# Fitting an antibody to GroES, side chain by side chain

How do you grip a surface where greasy side chains sit among lysines, glutamates and exposed backbone? Covering the nonpolar parts can pay, but any polar group covered along with them needs a partner to replace its water. That is the problem posed by this site on the bacterial co-chaperonin GroES.

The target: MKLVPLSDRVVLKQCEAEETTKSGIILTSSAQEKPQEAEVIAVGPGGMVDGKEVTMQVKTGQKVIYSKYAGTEVKLDGEEYIIVRQSDILAVVE

The starting antibody Fv: VH: QVQLQQPGAELVQPGTSVRLSCKASGYTFTSYYMHWVKQRPGQGLEWIGEIYPGSGNTNYNEKFKTKATLTVDKSSSTAYMQLSSLTSEDSAVYYCTRAYLNSNFLAYWGQGTLVTVSA VL: DIQMTQSPASLSASVGETVTITCRASGNIYWLLAWYQQKQGKSPQLLVYNADDLADGVPSRFSGSESGTQYSLKINSLQPEDFGSYYCQHYLSTPLTFGSGTKLELK

This is the structural model for those sequences.
């Protein structure tokens, strides 16, 4: 099965963070939301979104920083993905 | 209609350099990565690298990192690949190709340039 | 770097037969696999993307599938225009790598 993002949506695969994803252990001492690092798996076609033309600015294979709580977590065939809108992607890591 | 126009052939001498051209039309040249692919006669396909014309950013296959240099001329919508220090191993067809939208699968291909390196 | 292991290297078949070509990825590439057809003397042409989506104008006798890290291209009821070379390619990240190719020849 595969995820095909619509509109301005982007499918991400969360990179292993030192604190969070592999073991399920989360450092809670800061109590603050941390941006997450992820790999872009698939990119929507863009187009008209909320009355504006959106051009997608990321591509498959890029590493990005996104706001963790802005997206929707999806589990598919034992793999976890995060679907965000492009506006939830804060930066491309080069 | 996306078109990638390449010269059909180049005959060059060993030890020299050659610059291959790929003129793009039918889309916004600066908005999509251009890729280059090598095919020796009777052989498979090898990815050489990519360039984003909007920024000039490149990624190379390590095998070709010292052989190939990718550049663009935004004003003429033309991508270039320079091959240096030519040997018989560089005799091949070289394709320019563009990925589909924001992905890396290669939907649009030039006709290829046959480079022949002869003594 | 992710390697693509393609088999068989060559295949002889008759018109009307059904054939299957396979690629195995050395790591997880999800659905990010394409298949290309190259006829003698021509540029490669995209057949399949996202493992099982047919490119525009590709006949429905072509189909792609995936199971784990193994990917297959099936051609039902071969036609004369189907003979040529076939390549898989992953596109998860750079470097992009192709399978070694399969030459499909008329028996």
């Amino acid at each position: 099965m595969k995820l095909v993002p619509l509109s301005d949506r982007v499918v991400l695969k969360q990179c292993e963070a030192e604190e969070t994803t592999k073991s399920g252990i989360i450092l809670t001492s800061s109590a603050q939301e941390k941006p997450q690092e992820a790999e872009v798996i698939a990119v929507g076609p863009g187009g008209m979104v909320d009355g504006k033309e959106v051009t997608m600015q990321v591509k498959t294979g890029q590493k990005v920083i996104y706001s963790k709580y802005a997206g929707t977590e999806v589990k598919l065939d034992g793999e976890e993905y995060i679907i965000v809108r492009q506006s939830d992607i804060l930066a491309v890591v080069e | 209609q996306v078109q990638l126009q390449q010269p059909g052939a180049e005959l060059v001498q060993p030890g020299t350099s050659v610059r291959l051209s790929c003129k793009a039309s039918g889309y916004t040249f600066t908005s999509y990565y251009m890729h280059w692919v090598k095919q020796r006669p009777g052989q498979g396909l090898e990815w050489i690298g990519e360039i984003y014309p909007g920024s000039g950013n490149t990624n190379y296959n390590e095998k070709f990192k010292t052989k190939a240099t990718l550049t663009v001329d935004k004003s003429s919508s033309t991508a270039y690949m320079q091959l240096s220090s030519l040997t018989s191993e560089d005799s091949a067809v070289y394709y320019c190709t563009r990925a589909y939208l924001n992905s890396n699968f290669l939907a649009y291909w030039g006709q290829g340039t046959l480079v022949t390196v002869s003594a | 770097d992710i390697q693509m292991t393609q088999s068989p290297a060559s295949l002889s078949a008759s018109v009307g037969e059904t054939v299957t070509i396979t690629c195995r990825a050395s790591g997880n590439i999800y659905w990010l696999l394409a298949w290309y057809q190259q006829k003698q003397g021509k540029s490669p042409q995209l057949l399949v993307y996202n493992a099982d989506d047919l490119a525009d104008g590709v006949p429905s006798r072509f189909s792609g599938s995936e199971s784990g890290t193994q990917y297959s291209l099936k051609i039902n009821s071969l036609q004369p225009e189907d003979f040529g070379s076939y390549y898989c390619q992953h596109y998860l990240s750079t470097p992009l790598t192709f399978g070694s190719g399969t030459k499909l020849e008329l028996k």

H: and L: mark the antibody's heavy and light chains, each numbered sequentially, and unprefixed residues belong to GroES. Every structure and outcome here comes from computation, with nothing measured at the bench. Each trial modifies the running best, and its changes are kept only if it comes out ahead.

## Trial 1: L:Tyr30→Glu

L:Tyr30, in CDR-L1, lies against Lys13, Ile41 and Tyr81. With glutamate introduced, predicted affinity holds steady. The new side chain keeps the Ile41 and Tyr81 packing, salt-bridges to Lys13 and hydrogen-bonds to Tyr81. Repulsion from nearby Glu79 may cancel those gains.

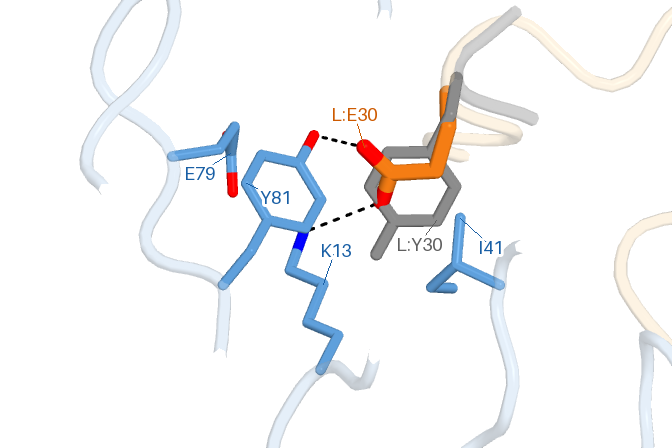
L:Tyr30→Glu beside Lys13, Ile41, Glu79 and Tyr81, with the old side chain gray, the new one orange and target residues blue. Dashes in these pictures mark polar contacts in a single prediction; a bond that most other predictions lack is treated as absent in the text.

## Trial 2: H:Tyr33→Ile

H:Tyr33, in CDR-H1, rests on Lys59. In the modelled complex, the isoleucine variant binds far less favorably than the running best. No reliable pose emerges. Perhaps a short, branched side chain cannot cover the long lysine as tyrosine does.

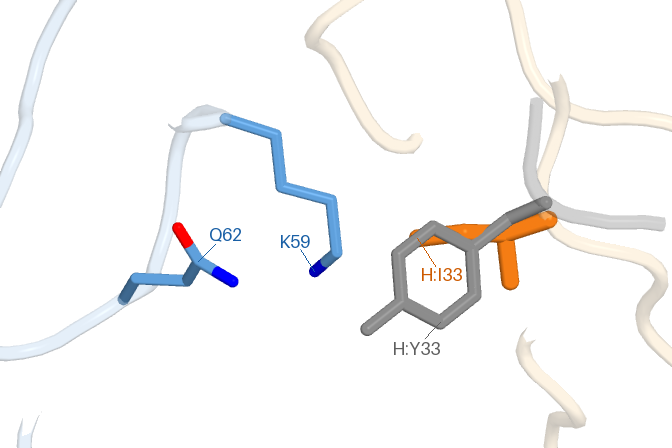
H:Tyr33→Ile with Lys59 and Gln62.

## Trial 3: H:Tyr33→Trp, L:Tyr30→Phe, L:Thr94→Ile

The tyrosines cover Lys59 and the Ile41 patch respectively, while L:Thr94 in CDR-L3 has no lasting contact. With these changes, predicted binding holds steady. Both new rings keep the old partners, L:Phe30 also reaches Glu79, and L:Leu92 now meets Glu39. L:Ile94 stays unengaged. The replacement rings seem to do much the same job.

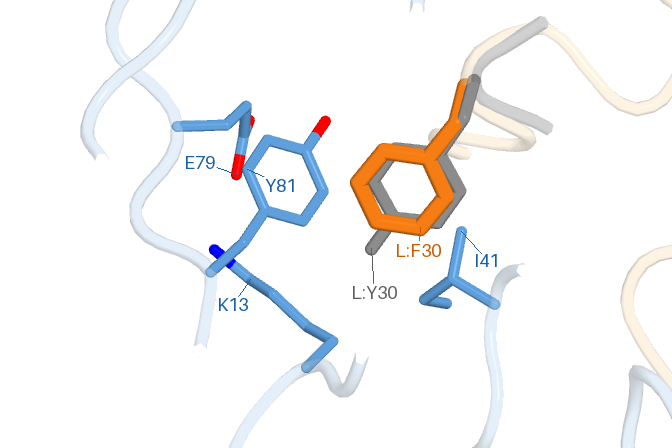
L:Tyr30→Phe with Lys13, Ile41, Glu79 and Tyr81.

## Trial 4: H:Asn102→Leu, H:Ser103→Gln, L:Leu92→His

In CDR-H3, H:Asn102 nestles against Val43 and Lys59 and hydrogen-bonds to the backbone of Met56, Val58 and Thr60. H:Ser103 grazes Thr60, and L:Leu92 bonds backbone to backbone with Gly61. As a result of the changes, computed affinity decreases sharply, and the pose becomes uncertain. Leucine's side chain cannot hydrogen-bond, a plausible cause, though any of the three could contribute.

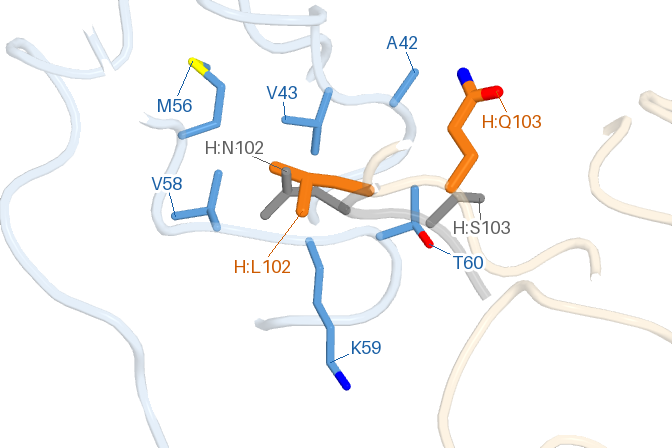
H:Asn102→Leu and H:Ser103→Gln near Val43, Met56, Val58, Lys59 and Thr60.

## Trial 5: L:Asn28→His, L:Tyr30→Phe, L:Trp31→Met

L:Asn28 hydrogen-bonds to Glu79, L:Tyr30 covers the Ile41 patch, and L:Trp31 spans Lys2, Leu3, Ile41 and Tyr81. This variant is predicted to bind much worse, with no trustworthy placement. Since L:Phe30 was tolerated in trial 3, suspicion falls on losing the broad indole or the asparagine.

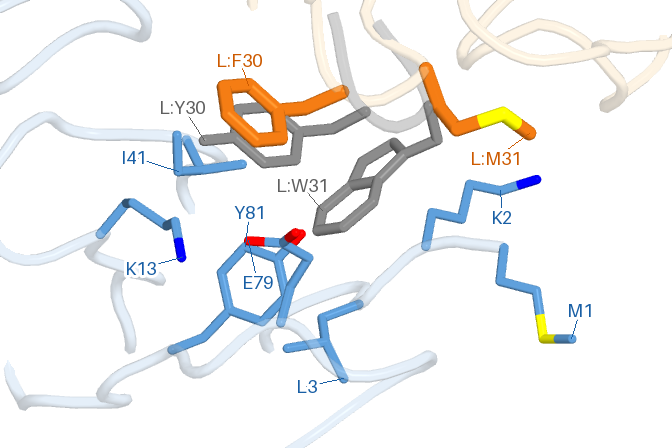
L:Trp31→Met and L:Tyr30→Phe with Lys2, Leu3, Lys13, Ile41 and Tyr81.

## Trial 6: H:Leu101→Glu

H:Leu101, in CDR-H3, leans on Pro45. The way I read the prediction, glutamate is a gain for binding, and it joins the running best. It makes no stable contact, so the contacts don't explain the gain. An acid may simply suit a water-facing spot near Lys59.

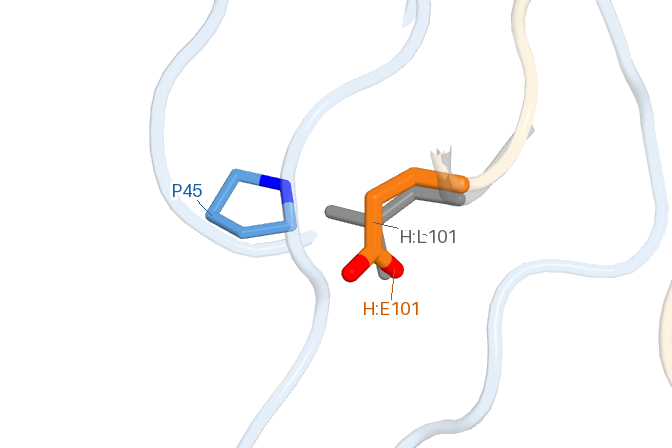
H:Leu101→Glu with Pro45.

## Trial 7: H:Glu50→Gln

H:Glu50, in CDR-H2, forms a salt bridge with Lys59. With glutamine introduced, predicted affinity falls steeply. The bridge disappears, as do the bonds from H:Asn104 to Lys59 and H:Asn102 to Val58. Lys59 bonds instead to H:Asn102 and the H:Ser31 backbone. Glutamine is nearly glutamate's shape, so the charge is probably what holds this network together.

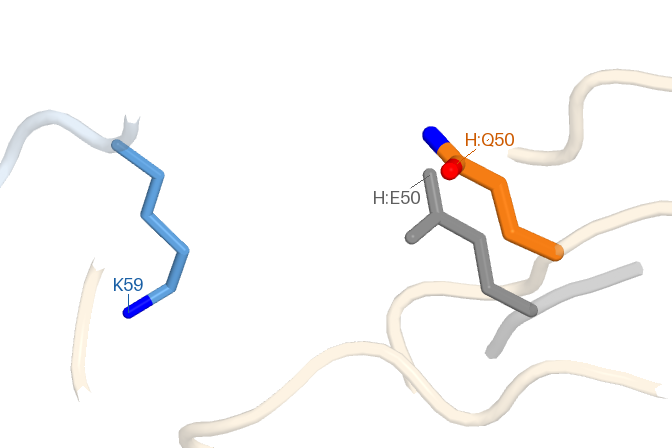
H:Glu50→Gln with Lys59.

## Trial 8: H:Asn102→Tyr, H:Ser103→Phe, L:Asp53→Phe

H:Asn102 bonds to the Val58 and Thr60 backbone, H:Ser103 brushes Thr60, and L:Asp53 in CDR-L2 pairs with Lys2. In the model, this variant binds far less favorably than the running best and finds no convincing pose. Crowding in CDR-H3 and the loss of a salt bridge are both possible reasons.

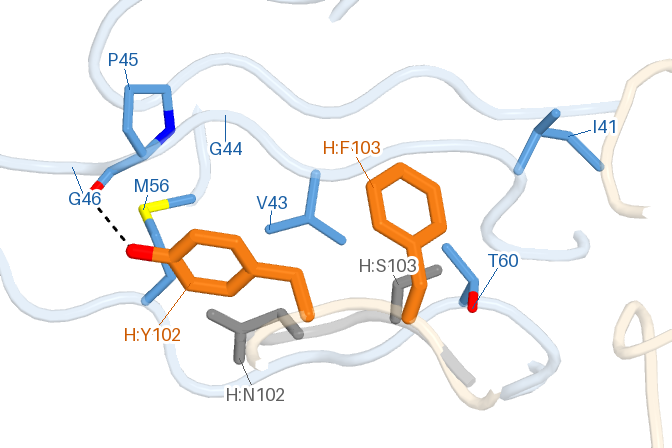
H:Asn102→Tyr and H:Ser103→Phe near Ile41, Val43, Pro45, Met56 and Thr60.

## Trial 9: H:Ala99→Ser, L:Leu92→Ser, L:Thr94→Ser

Of these, only L:Leu92 has a steady contact, its backbone bond to Gly61. With the serines, computed binding is essentially unchanged. L:Ser92 only skims Gly61, but L:Leu32 settles onto Ile41 and Thr60, and H:Asn104 onto Lys59. The added packing may offset the lost bond.

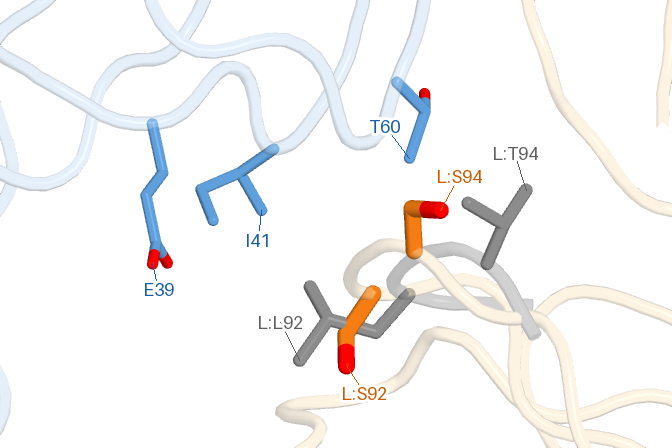
L:Leu92→Ser and L:Thr94→Ser near Glu39, Ile41 and Thr60.

## Trial 10: H:Asn102→His, L:Asp52→Tyr, L:Ser93→Asn

H:Asn102 grips the Val58–Thr60 stretch, L:Asp52 salt-bridges to Lys2, and L:Ser93 lightly touches Glu39 and Gly61. After these changes, predicted affinity holds. H:His102 preserves the bonds to target backbone and adds packing on Met56. L:Tyr52 bonds to the Met1 backbone and L:Asn93 to Glu39, while Lys2 loses that salt bridge and its bond to L:Asn50. The exchanges appear to balance.

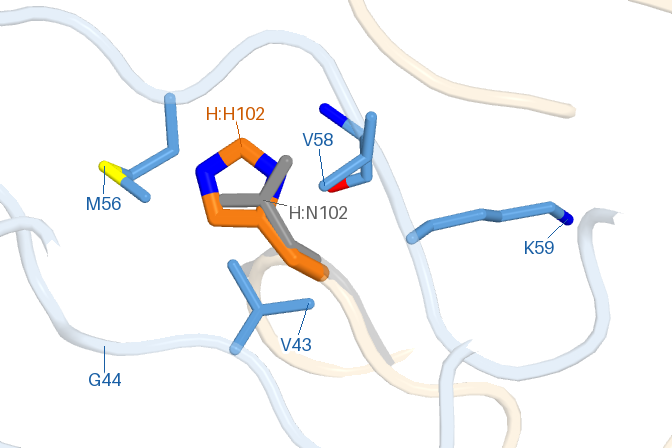
H:Asn102→His with Val43, Met56, Val58 and Lys59.

## Trial 11: L:Leu32→Phe

L:Leu32, in CDR-L1, makes only glancing contact with Ile41 and Thr60. The phenylalanine variant is computed to bind much worse, and its placement is unreliable. Light contact need not mean spare room: a rigid ring may not fit here.

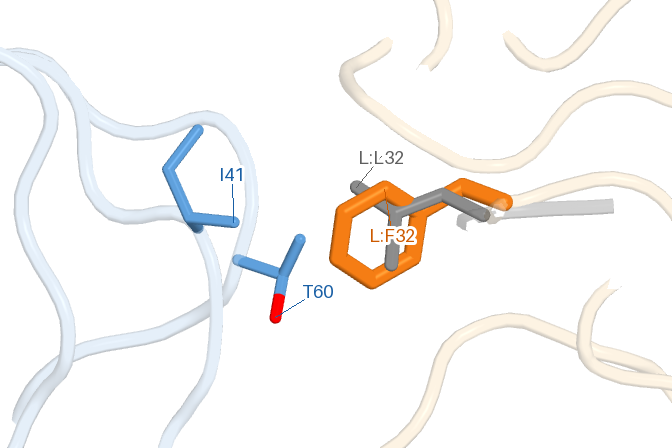
L:Leu32→Phe with Ile41 and Thr60.

## Trial 12: H:Tyr33→Phe, H:Asn104→Ser, L:Tyr30→Phe

H:Tyr33 lies on Lys59, H:Asn104 bonds to Lys59 and the Thr60 backbone, and L:Tyr30 touches Lys13, Ile41, Glu79 and Tyr81. As I see the prediction, this set is a large loss for binding. Yet all those contacts survive, and L:Leu32 gains packing on Ile41, so the contacts offer no explanation. Trial 3 makes the heavy-chain changes the likelier suspects.

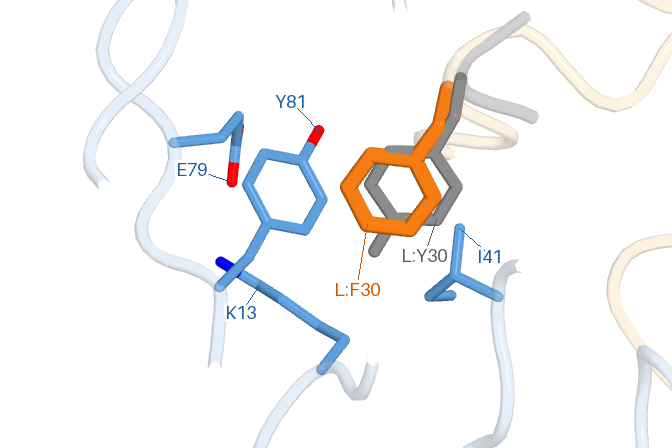
L:Tyr30→Phe among Lys13, Ile41, Glu79 and Tyr81.

## Trial 13: H:Ser103→Ala

H:Ser103 just reaches Thr60. With alanine introduced, predicted affinity falls. The faint contact remains and H:Asn104 gains packing on Lys59, neither of which accounts for the drop. The serine hydroxyl may help shape CDR-H3.

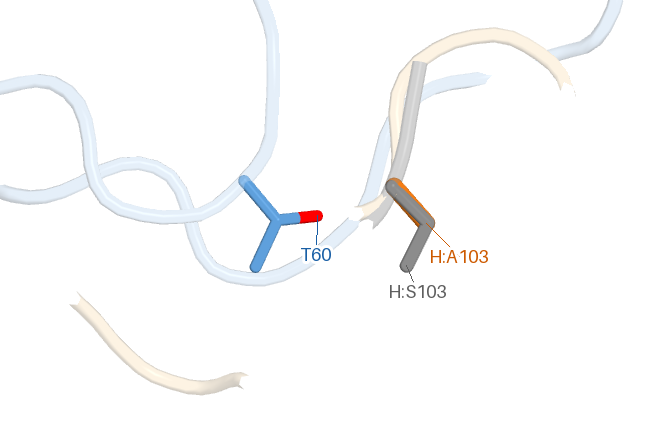
H:Ser103→Ala with Thr60.

## Trial 14: H:Ser103→Arg, H:Asn104→Asp, L:Asn50→Leu

H:Ser103 borders Thr60, H:Asn104 bonds to Lys59 and Thr60, and L:Asn50 in CDR-L2 holds Lys2 through packing and a backbone hydrogen bond. The modelled variant binds far less favorably than the running best, without a dependable pose. Aspartate might seem a natural partner for Lys59, but its effect cannot be separated from the bulky arginine or the leucine beside Lys2.

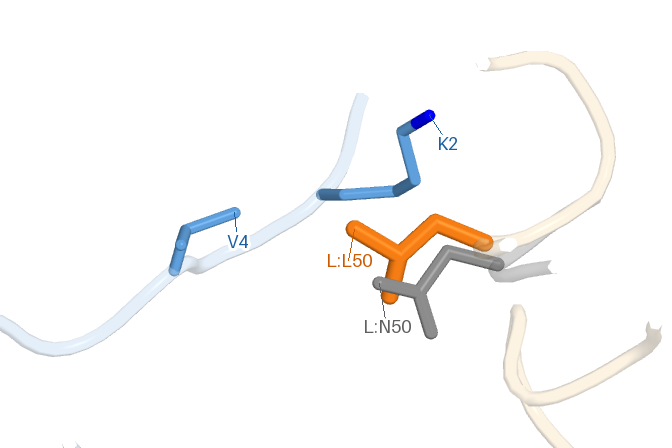
L:Asn50→Leu with Lys2 and Val4.

## Trial 15: H:Tyr100→Thr, L:Ala51→Thr, L:Leu92→Ser

H:Tyr100 and L:Ala51 have no persistent target contact, and L:Leu92 bonds to the Gly61 backbone. With these changes, predicted binding improves, and all three enter the running best.

Neither threonine engages GroES, and L:Ser92 gives up the Gly61 bond. L:Leu32 gains packing on Ile41, H:Asn104 trades its Thr60 bond for packing on Lys59, and L:Asn50 stops packing on Lys2. The loops may be seated better, but no single change can claim credit, and L:Ser92 was also part of the neutral trial 9.

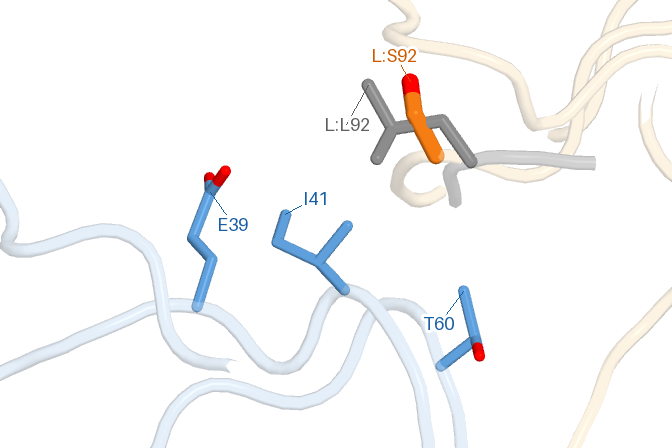
L:Leu92→Ser near Glu39, Ile41 and Thr60.

## Trial 16: L:Pro95→Arg

L:Pro95, in CDR-L3, has no regular target partner. With arginine, computed affinity holds. It finds no partner either, which probably explains the indifference. L:Thr94 picks up Gln62, while H:Asn102 loses its packing on Lys59.

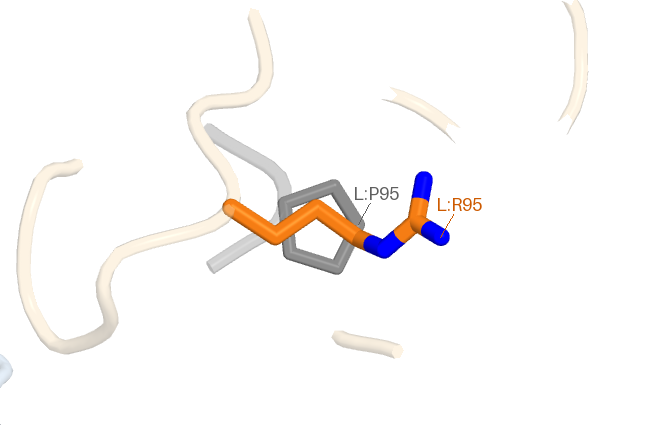
L:Pro95→Arg, with no target residue close enough to draw.

## Trial 17: H:Glu101→Pro, H:Asn102→Gly, L:Ser93→Gly

H:Glu101 now grazes Lys59, H:Asn102 contacts Val43, Met56 and the Val58–Thr60 stretch, and L:Ser93 brushes Gly61. This variant is predicted to bind much worse. H:Gly102 retains only the backbone-to-backbone bond with Thr60, H:Pro101 is out of contact, and L:Gly93 stays marginal. Losing the asparagine's grip is a likely cause, though proline and glycine could also reshape the loops.

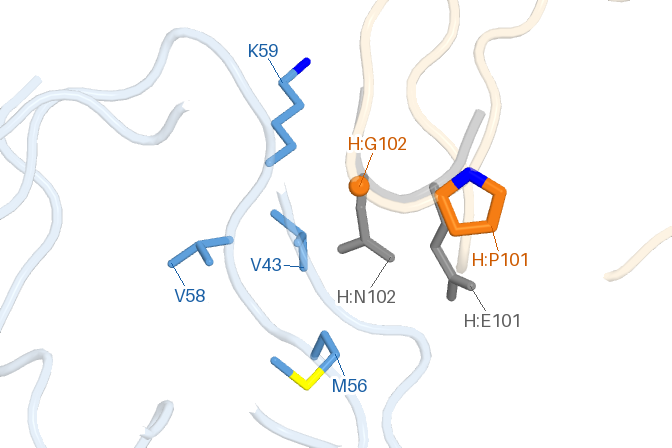
H:Asn102→Gly and H:Glu101→Pro with Val43, Met56, Val58 and Lys59.

## What this site asks of a binder

The overall best design comes from trial 15 and carries H:Tyr100→Thr, H:Leu101→Glu, L:Ala51→Thr and L:Leu92→Ser. It is predicted to bind far better than the start, with moderate confidence in the modelled interface.

Its sequence: VH: QVQLQQPGAELVQPGTSVRLSCKASGYTFTSYYMHWVKQRPGQGLEWIGEIYPGSGNTNYNEKFKTKATLTVDKSSSTAYMQLSSLTSEDSAVYYCTRATENSNFLAYWGQGTLVTVSA VL: DIQMTQSPASLSASVGETVTITCRASGNIYWLLAWYQQKQGKSPQLLVYNTDDLADGVPSRFSGSESGTQYSLKINSLQPEDFGSYYCQHYSSTPLTFGSGTKLELK

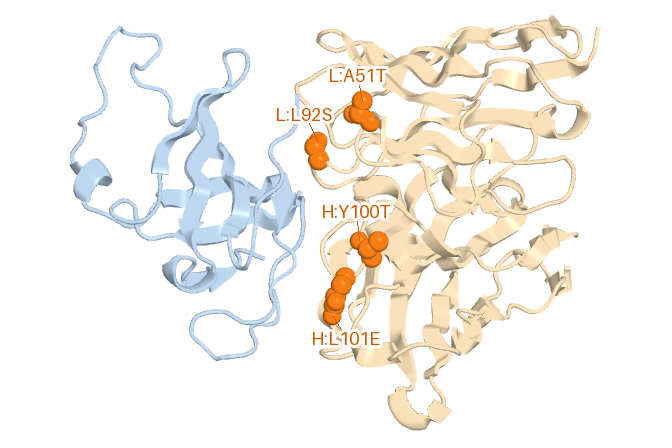
The final complex, with GroES pale blue, the antibody pale orange and the side chains that differ from the start as orange spheres.

Around Lys59, the predictions favor a negative charge at H:Glu50, a tyrosine or possibly tryptophan at H:33, and the amide of H:Asn104. H:102 suits a compact polar side chain that can bond to exposed target backbone, either asparagine or, in one combination, histidine. Beside it, H:103 does best as serine.

On the light chain, they favor keeping L:Trp31 and L:Leu32 against Ile41 and its neighbors, and L:Asn28 facing Glu79. L:30 is more forgiving, accepting a ring or an acid. L:Asp52 and L:Asp53 answer the charge of Lys2, although the first proved replaceable in combination.

The predictions argue against neutralizing H:Glu50, putting isoleucine at H:33 or enlarging L:Leu32 to phenylalanine, and less directly against bulk at H:103. The modelled gains come from polar replacements that barely reach GroES, so this site favors preserving the central contacts and tuning the residues around them.